Shaping a minibinder to the surface of SsgA

A tyrosine sits in a loop of SsgA, a sporulation protein from Streptomyces, at a site that also takes in strands, acidic residues and a leucine-rich helical stretch. Our 81-residue minibinder meets this site mainly with helices 1 and 4. All structures and outcomes here are model predictions, untested by experiment.

Target sequence: MTVGGSTSVEGWPQRPGDASAFIGAQTVLTEISGKLHLSRPVDTLLLSTRFNYRSDDPYAVETVFAHGDLSVSWTFARDLLTDGMQERAGDGDVRVWPSTSTSDGARIFIELSPPAGTALVSLPRSSVEEFLNQTTSIVPTGAEHTYLSPTLHELERQVNQLTTHPGSSE

Starting binder: MSKEKLEKVKKMFEVVKKFVKLQFPEDDEELEKDLEEVKKDIEAVENGDEEYLKERGVNLNEGALMFRISQILKKAEEKLN

Backbone model:
């Protein structure tokens, strides 16, 4: 932790006096051994899956899927993953649903639809659940708004000032 | 979605939209497309247009909409860099 003359823990340009950006983010980082499903769904490749959740981006989960030297990043809503634990949920290019199997270790499926084609990933349900529990321990569901970055709060104040004092704009 | 949650989403959307319009006076095509899509989603939730929402294949709760809005802001900030 940095105190005093440094803006600590940040890589972004800072406005003067923004101590909350300096202290901010709590992080959950979890690696999960997943499966990439090929044309025949029983044919799978081992797929390293890294979830990253940050309290200063509280609605999002950053995900990196990797196999060998290849990796791809996807960002999607935490609530998409939470909803997908219970039933099929989607958000444009990403769909999430639980397995219907009860005897073979429950899994969570994630379908990704980039322009180049659709990919299907599965992860152990218990691993996804553990990750989500860790994220809610730092930012409870429903409390995300209070953890938005200081930049967004500053933006909200600036826009509200312009809306309240129309003659001061431009 | 409750009335309170929808109002929170709409307020955040208007703040981000105004920010984007201020920072990109010659409209960025990608950001404008993203803003229009979120606007349509919010309107569908507000009007209870369940067939639209089913066709979209999404569950548009507060968290999903706030996620979309926050990612527009993040994208806009990256473009200004």
């Amino acid at each position: 932790m940095t105190v005093g003359g440094s803006t600590s823990v940040e890589g972004w340009p800072q406005r003067p006096g923004d101590a909350s950006a300096f202290i901010g983010a709590q992080t959950v980082l979890t690696e999960i051994s997943g499966k990439l499903h090929l044309s025949r769904p029983v044919d799978t490749l081992l797929l390293s899956t890294r979830f990253n959740y940050r309290s200063d981006d509280p609605y999002a989960v950053e995900t990196v899927f990797a196999h060998g030297d290849l990796s791809v990043s996807w960002t999607f809503a935490r609530d998409l993953l939470t909803d997908g634990m219970q039933e099929r949920a989607g958000d444009g290019d990403v769909r999430v649903w639980p397995s219907t199997s009860t005897s073979d270790g429950a899994r969570i499926f994630i379908e990704l639809s980039p322009p180049a084609g659709t990919a299907l990933v599965s992860l152990p349900r218990s691993s996804v659940e553990e990750f989500l529990n860790q994220t809610t321990s730092i930012v409870p569901t429903g409390a995300e708004h209070t953890y938005l970055s200081p930049t967004l709060h500053e933006l909200e104040r600036q826009v509200n000032q312009l809306t309240t004092h129309p003659g001061s704009s431009e | 979605m409750s009335k309170e949650k929808l109002e929170k989403v709409k307020k955040m959307f208007e703040v981000v939209k105004k920010f984007v319009k201020l920072q990109f006076p010659e409209d960025d095509e990608e950001l404008e497309k993203d803003l229009e899509e979120v606007k349509k989603d919010i309107e569908a939730v507000e009007n209870g247009d369940e067939e639209y929402l089913k066709e979209r294949g999404v569950n548009l709760n507060e968290g999903a909409l706030m996620f979309r809005i926050s990612q527009i802001l993040k994208k806009a900030e990256e473009k200004l860099n």

At the outset, binder helix 1 lies along the target's H145 to V159, while helix 4 faces the target's tyrosine, Y59, and nearby strands. In each round, a script makes replacements in the parent, the best binder so far, and the variant is compared with that parent.

1. Problem: What does K11F+F67E do to the starting design? Solution: Predicted binding is far weaker, and the variant is dropped. In the parent, K11 on helix 1 forms a salt bridge with the target's E156, and F67 on helix 4 nestles against the target's Y59, A60, T75, F76 and A77. The variant has no reliable placement. Putting a charge on that largely nonpolar patch is probably costly, though the lost bridge may also matter.

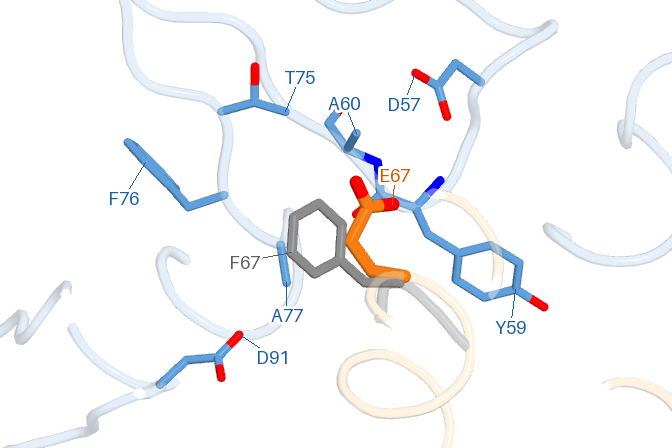
F67E laid onto the parent's pose near target Y59, A60 and T75 to A77, with the old side chain gray, the new one orange and target residues blue. Throughout, dashed lines are the polar contacts of just the one model drawn; a bond that most other predictions lack is treated as absent in the text.

2. Problem: How does G63T+F67V fare? Solution: It scores far below the parent, which stays. The binder settles in a different pose. G63 on helix 4 only grazed the target's Y59 and D79, but T63 occupies the target patch of A60 and T75 to A77, while V67 moves to the target's D57. Valine may be too small to stand in for the ring.

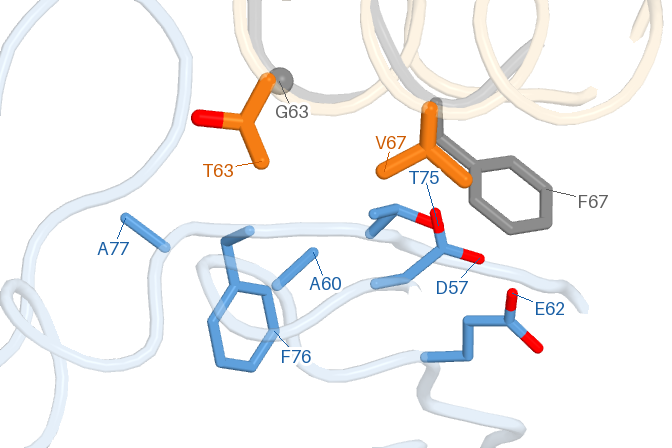
G63T+F67V near target D57, A60 and T75 to A77, with the old binder laid onto the new pose.

3. Problem: What follows from K18S+G63D? Solution: Predicted binding is sharply reduced, so we keep the parent. On helix 1, S18 gives up lysine's contact with the target's V159. D63 hydrogen-bonds to the target's Y59 and H145, but in an altered pose. Both variants at position 63 shift the binder, suggesting that the original fit leaves little room for a side chain there.

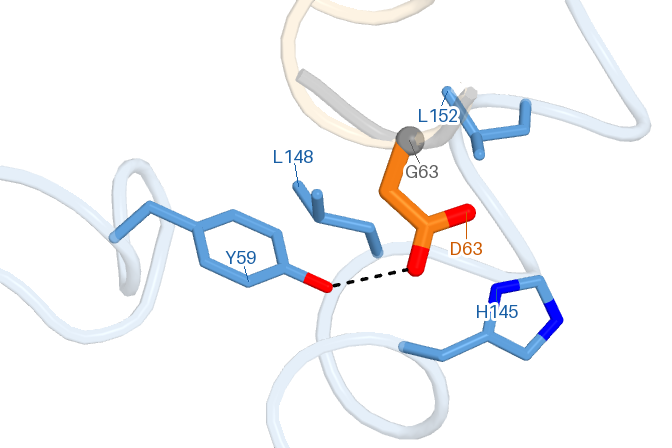
G63D near target Y59, H145 and L148, with the old binder laid onto the new pose.

4. Problem: How does K11S+M66H compare? Solution: Predicted binding is weaker, and the parent stands. Serine cannot maintain the salt bridge from position 11 to the target's E156. On helix 4, H66 rests against the target's Y59 as methionine did, but is more polar. Either change could be responsible.

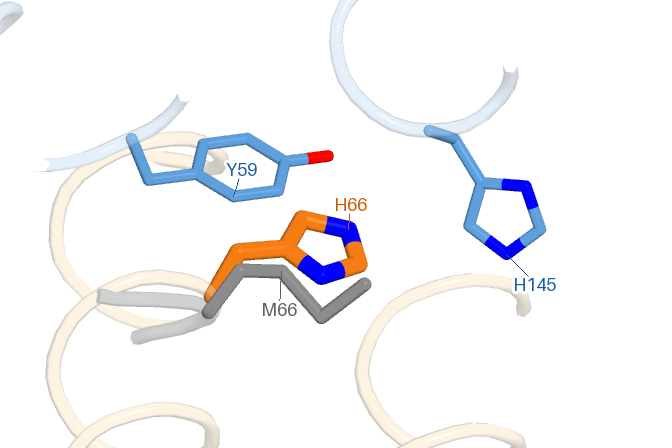
M66H beside target Y59 and H145.

5. Problem: What is the effect of K8R+V15L? Solution: Predicted binding is improved, and this becomes the parent. Both helix 1 positions keep their target partners: H145 for R8, and L155, E156 and V159 for L15. The binder's F19 now also reaches the target's V159, and Q23 meets the target's L162, though binder K74 loses its salt bridge to target E62. Leucine's extra carbon may seat the helices more snugly, but arginine could share the credit.

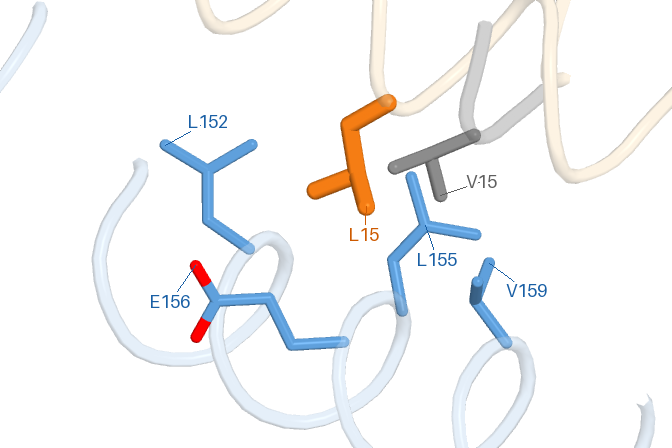
V15L among target L152, L155, E156 and V159.

6. Problem: What happens with A64I+S70H, both on helix 4? Solution: The variant scores above the parent and takes its place. A64 only brushed the target's A77 and D79, whereas I64 presses against the target's D79 and L80. S70 hardly reached the target's D57, whereas H70 hydrogen-bonds to it and touches the target's L148. Binder R56 gains a salt bridge to target D91, while binder N59 loses its hydrogen bond to target D83. Both larger side chains plausibly fill unused space.

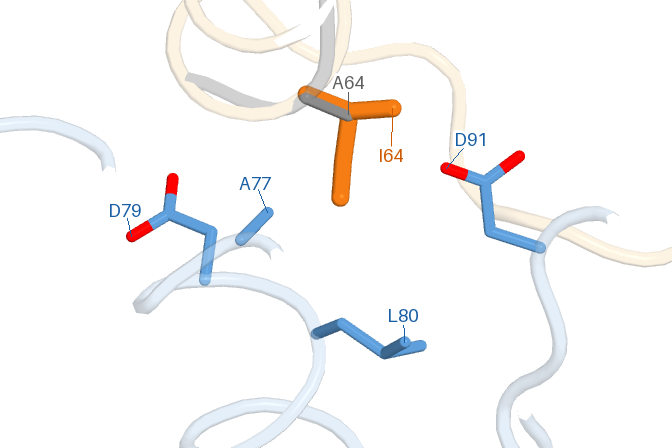
A64I beside target A77, D79 and L80.

7. Problem: Where does R8F+F19H leave the design? Solution: Predicted binding is reduced, and neither replacement is kept. F8 still meets the target's H145. On helix 1, F19 spanned the target's L155 and V159, but H19 holds only L155, and binder M12 slips off target L148 and L152. A smaller, more polar ring probably suits this greasy surface less well.

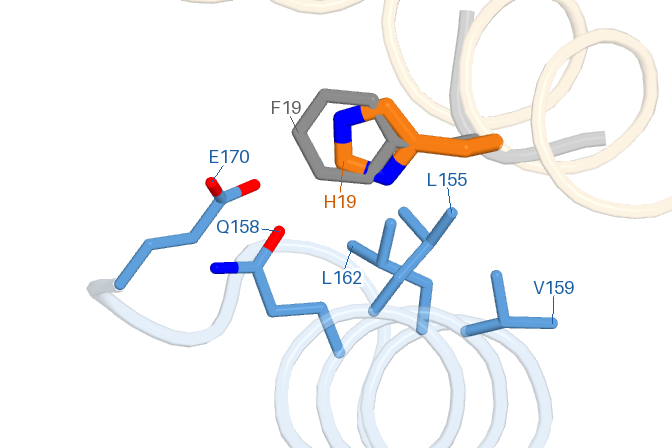
F19H facing target L155, Q158, V159 and L162.

8. Problem: What does L22Q+Q23M do on helix 1? Solution: Predicted binding is essentially unchanged, so the parent remains. Both original residues leaned on the target's L162. Q22 instead touches the target's V159 and hydrogen-bonds to its backbone, while M23 finds no lasting partner. The R56 bridge to target D91 also goes. These contacts appear dispensable, or else the new bond offsets them.

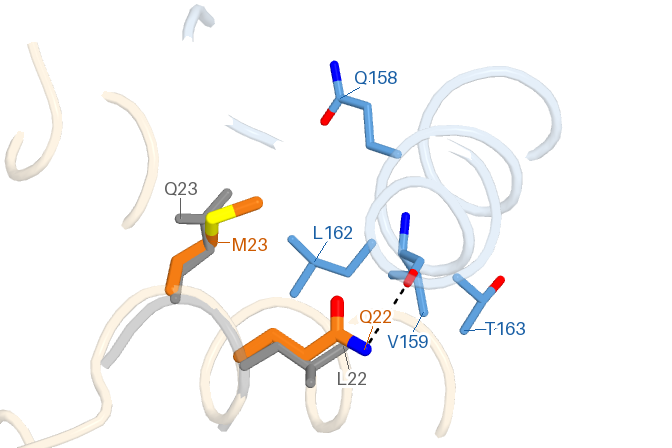
L22Q+Q23M near target V159, L162 and T163.

9. Problem: How does E62D+I64A perform? Solution: It scores below the parent and is set aside. The binder's E62 only skimmed the target's Y59 and H145, and the shorter aspartate loses touch. Returning to A64 gives up the target's L80 and most of the contact with its D79. Since E62 did so little, the missing isoleucine is the likelier cause.

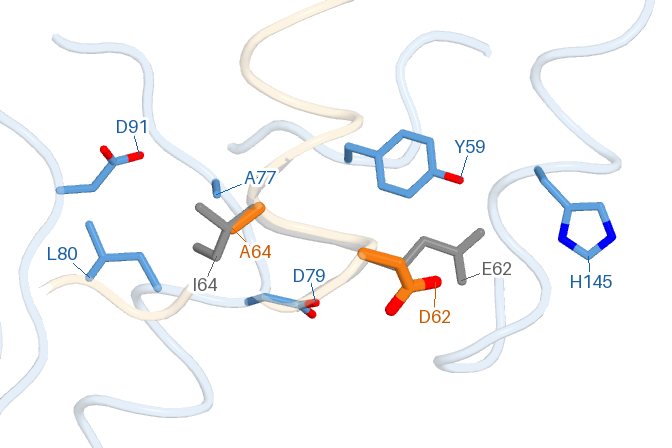
E62D+I64A near target Y59, D79, L80 and H145.

10. Problem: What comes of K18L+F19V? Solution: Predicted binding is much weaker, and the parent is retained. L18 touches the target's V159 as lysine did, but V19 scarcely reaches the target's L155 and V159. Along the same helix, M12 loses target L148 and Q23 loses target L162. Removing the large ring seems to loosen helix 1.

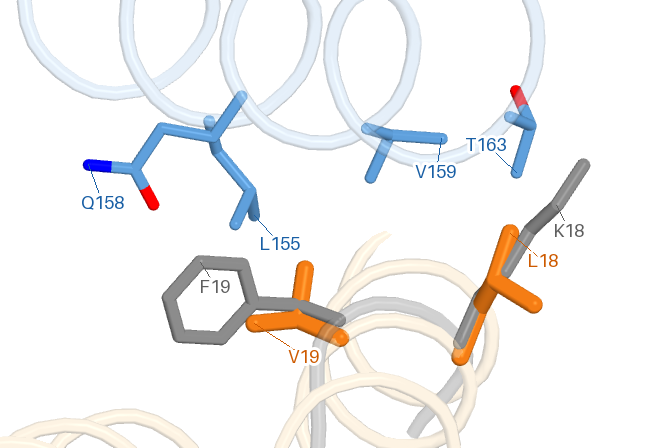
K18L+F19V opposite target L155, Q158 and V159.

11. Problem: What about L22K+M66I? Solution: The variant scores about level with the parent and is not adopted. K22 keeps leucine's contact with the target's L162, presumably through its carbon chain, and I66 takes over from methionine against the target's Y59. Binder N61 gains a hydrogen bond to target D83 as the R56 bridge disappears. Neither replaced side chain looks uniquely required.

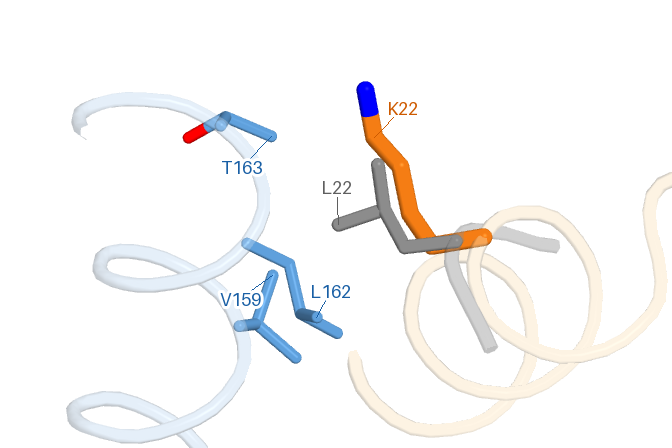
L22K near target V159, L162 and T163.

12. Problem: What does L15V+F67Y bring? Solution: Predicted binding holds steady, and we stay with the parent. V15 keeps the target's L155 and E156 but trades its V159 for L152. Y67 preserves phenylalanine's contacts and adds a hydrogen bond to the backbone of target T75. The patch seems to accept either ring, though a gain there could mask a loss at position 15.

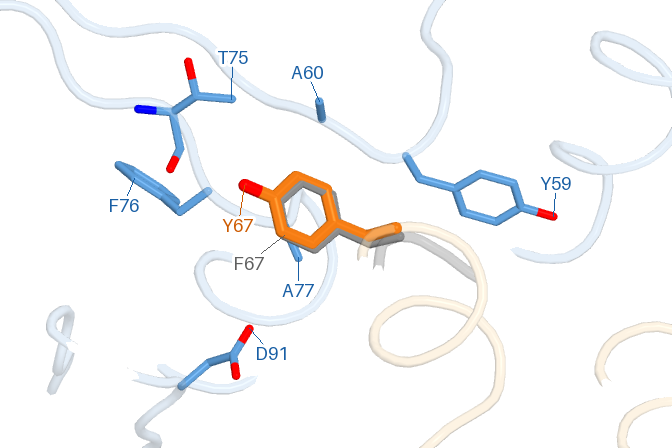
F67Y against target Y59, A60 and T75 to A77.

13. Problem: How does the binder respond to L15H+Q23V? Solution: Predicted binding is greatly reduced, leaving the parent in place. H15 hydrogen-bonds to the target's N160 and keeps its E156 and V159, but loses L155. V23 lets go of the target's L162. That contact also vanished in round 8 without evident cost, so suspicion falls on the polar ring at position 15.

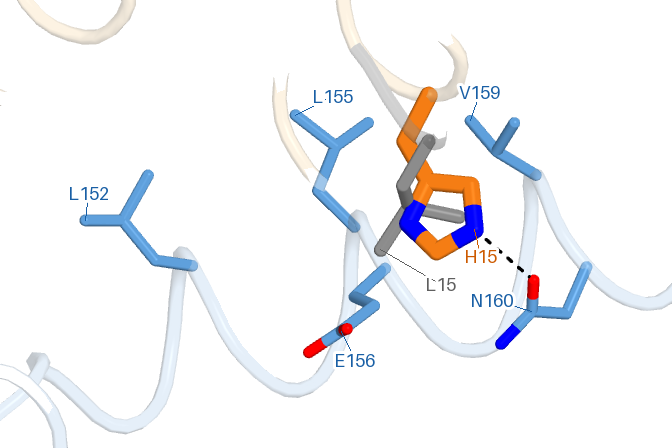
L15H among target L155, E156, V159 and N160.

14. Problem: What changes with R8L+M12I? Solution: Predicted binding is about the same, and the parent carries on. L8 lies against the target's H145 as arginine did, suggesting that charge is optional here. On helix 1, I12 keeps the target's L152 but not its L148. New hydrogen bonds, from binder K5 to the backbone of target G142 and from binder E62 to target Y59, may compensate.

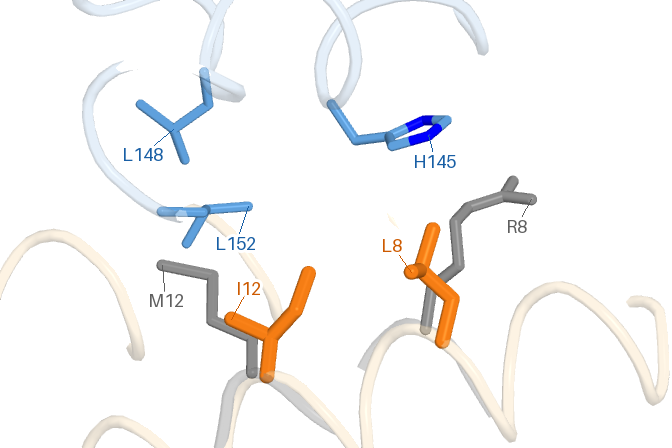
R8L+M12I beside target H145, L148 and L152.

15. Problem: What is the result of L15A+L73R? Solution: The variant roughly ties with the parent, which we keep. Of leucine's target partners, A15 retains only L155. On helix 4, R73 abandons that same target residue, and H70 loses its hydrogen bond to target D57. The contacts do not explain why these losses cost so little, but bulk at position 15 appears not to be essential.

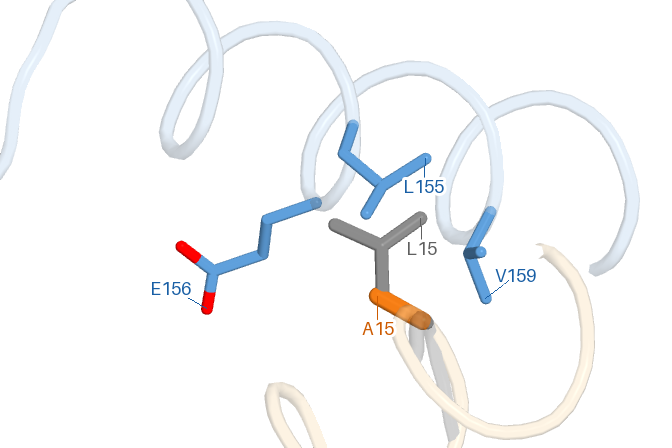
L15A near target L155, E156 and V159, with the old binder laid onto the new pose.

16. Problem: How does R8M+F19Y turn out? Solution: Predicted binding is effectively unchanged, so the parent is kept. M8 maintains the contact with the target's H145. Y19 covers the target's L155 and V159 as phenylalanine did, and adds Q158. Binder E62 hydrogen-bonds to target Y59 but nears the like-charged target E144. Unlike histidine or valine, tyrosine keeps the large six-membered ring, which probably explains the tolerance.

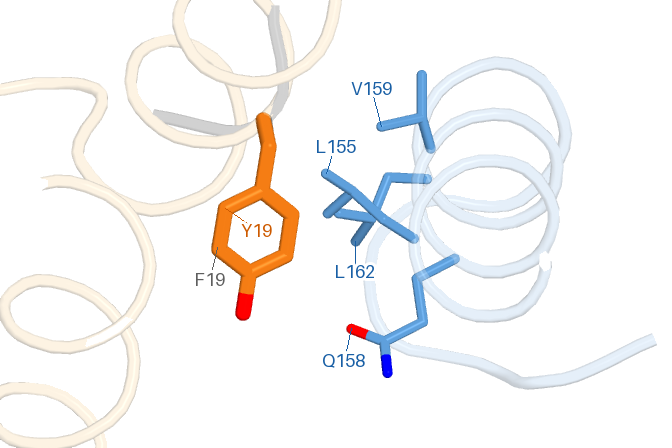
F19Y facing target L155, Q158 and V159.

The best design overall comes from round 6 and carries K8R+V15L+A64I+S70H. Its predicted binding is far stronger than the starting design's, and its interface is modelled with confidence.

Final binder: MSKEKLERVKKMFELVKKFVKLQFPEDDEELEKDLEEVKKDIEAVENGDEEYLKERGVNLNEGILMFRIHQILKKAEEKLN

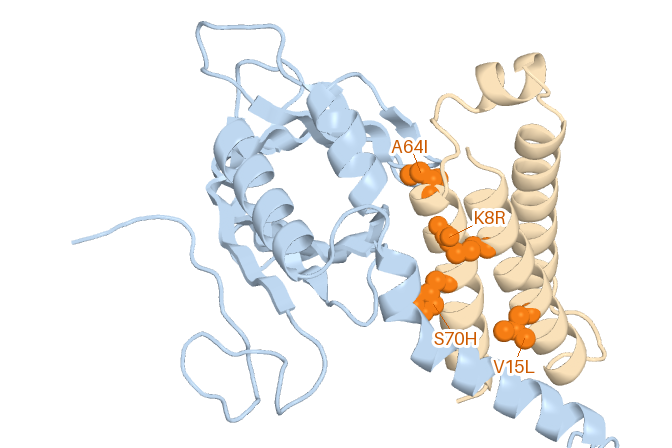
The final complex, with the target pale blue, the binder pale orange and side chains that differ from the start as orange spheres.

So what does SsgA want from a binder? Every replacement comes in a pair, so individual preferences are inferences. The predictions favor phenylalanine or tyrosine at two binder positions: 67, against the target's Y59, A60 and T75 to A77, and 19, against its L155 and V159. They also favor a nonpolar residue at 15, isoleucine at 64 beside the target's L80, and histidine at 70 beside its D57. Methionine or isoleucine suits 12 and 66, while 8, 22 and 23 look more permissive.

The predictions argue against valine at either aromatic position, glutamate at 67, histidine at 15 or 19, and threonine or aspartate in place of G63. Keeping the binder's K11 and K18 is prudent, since they are only ever replaced in variants that score lower. Across these rounds, an extra hydrogen bond seldom appears to make up for lost nonpolar packing.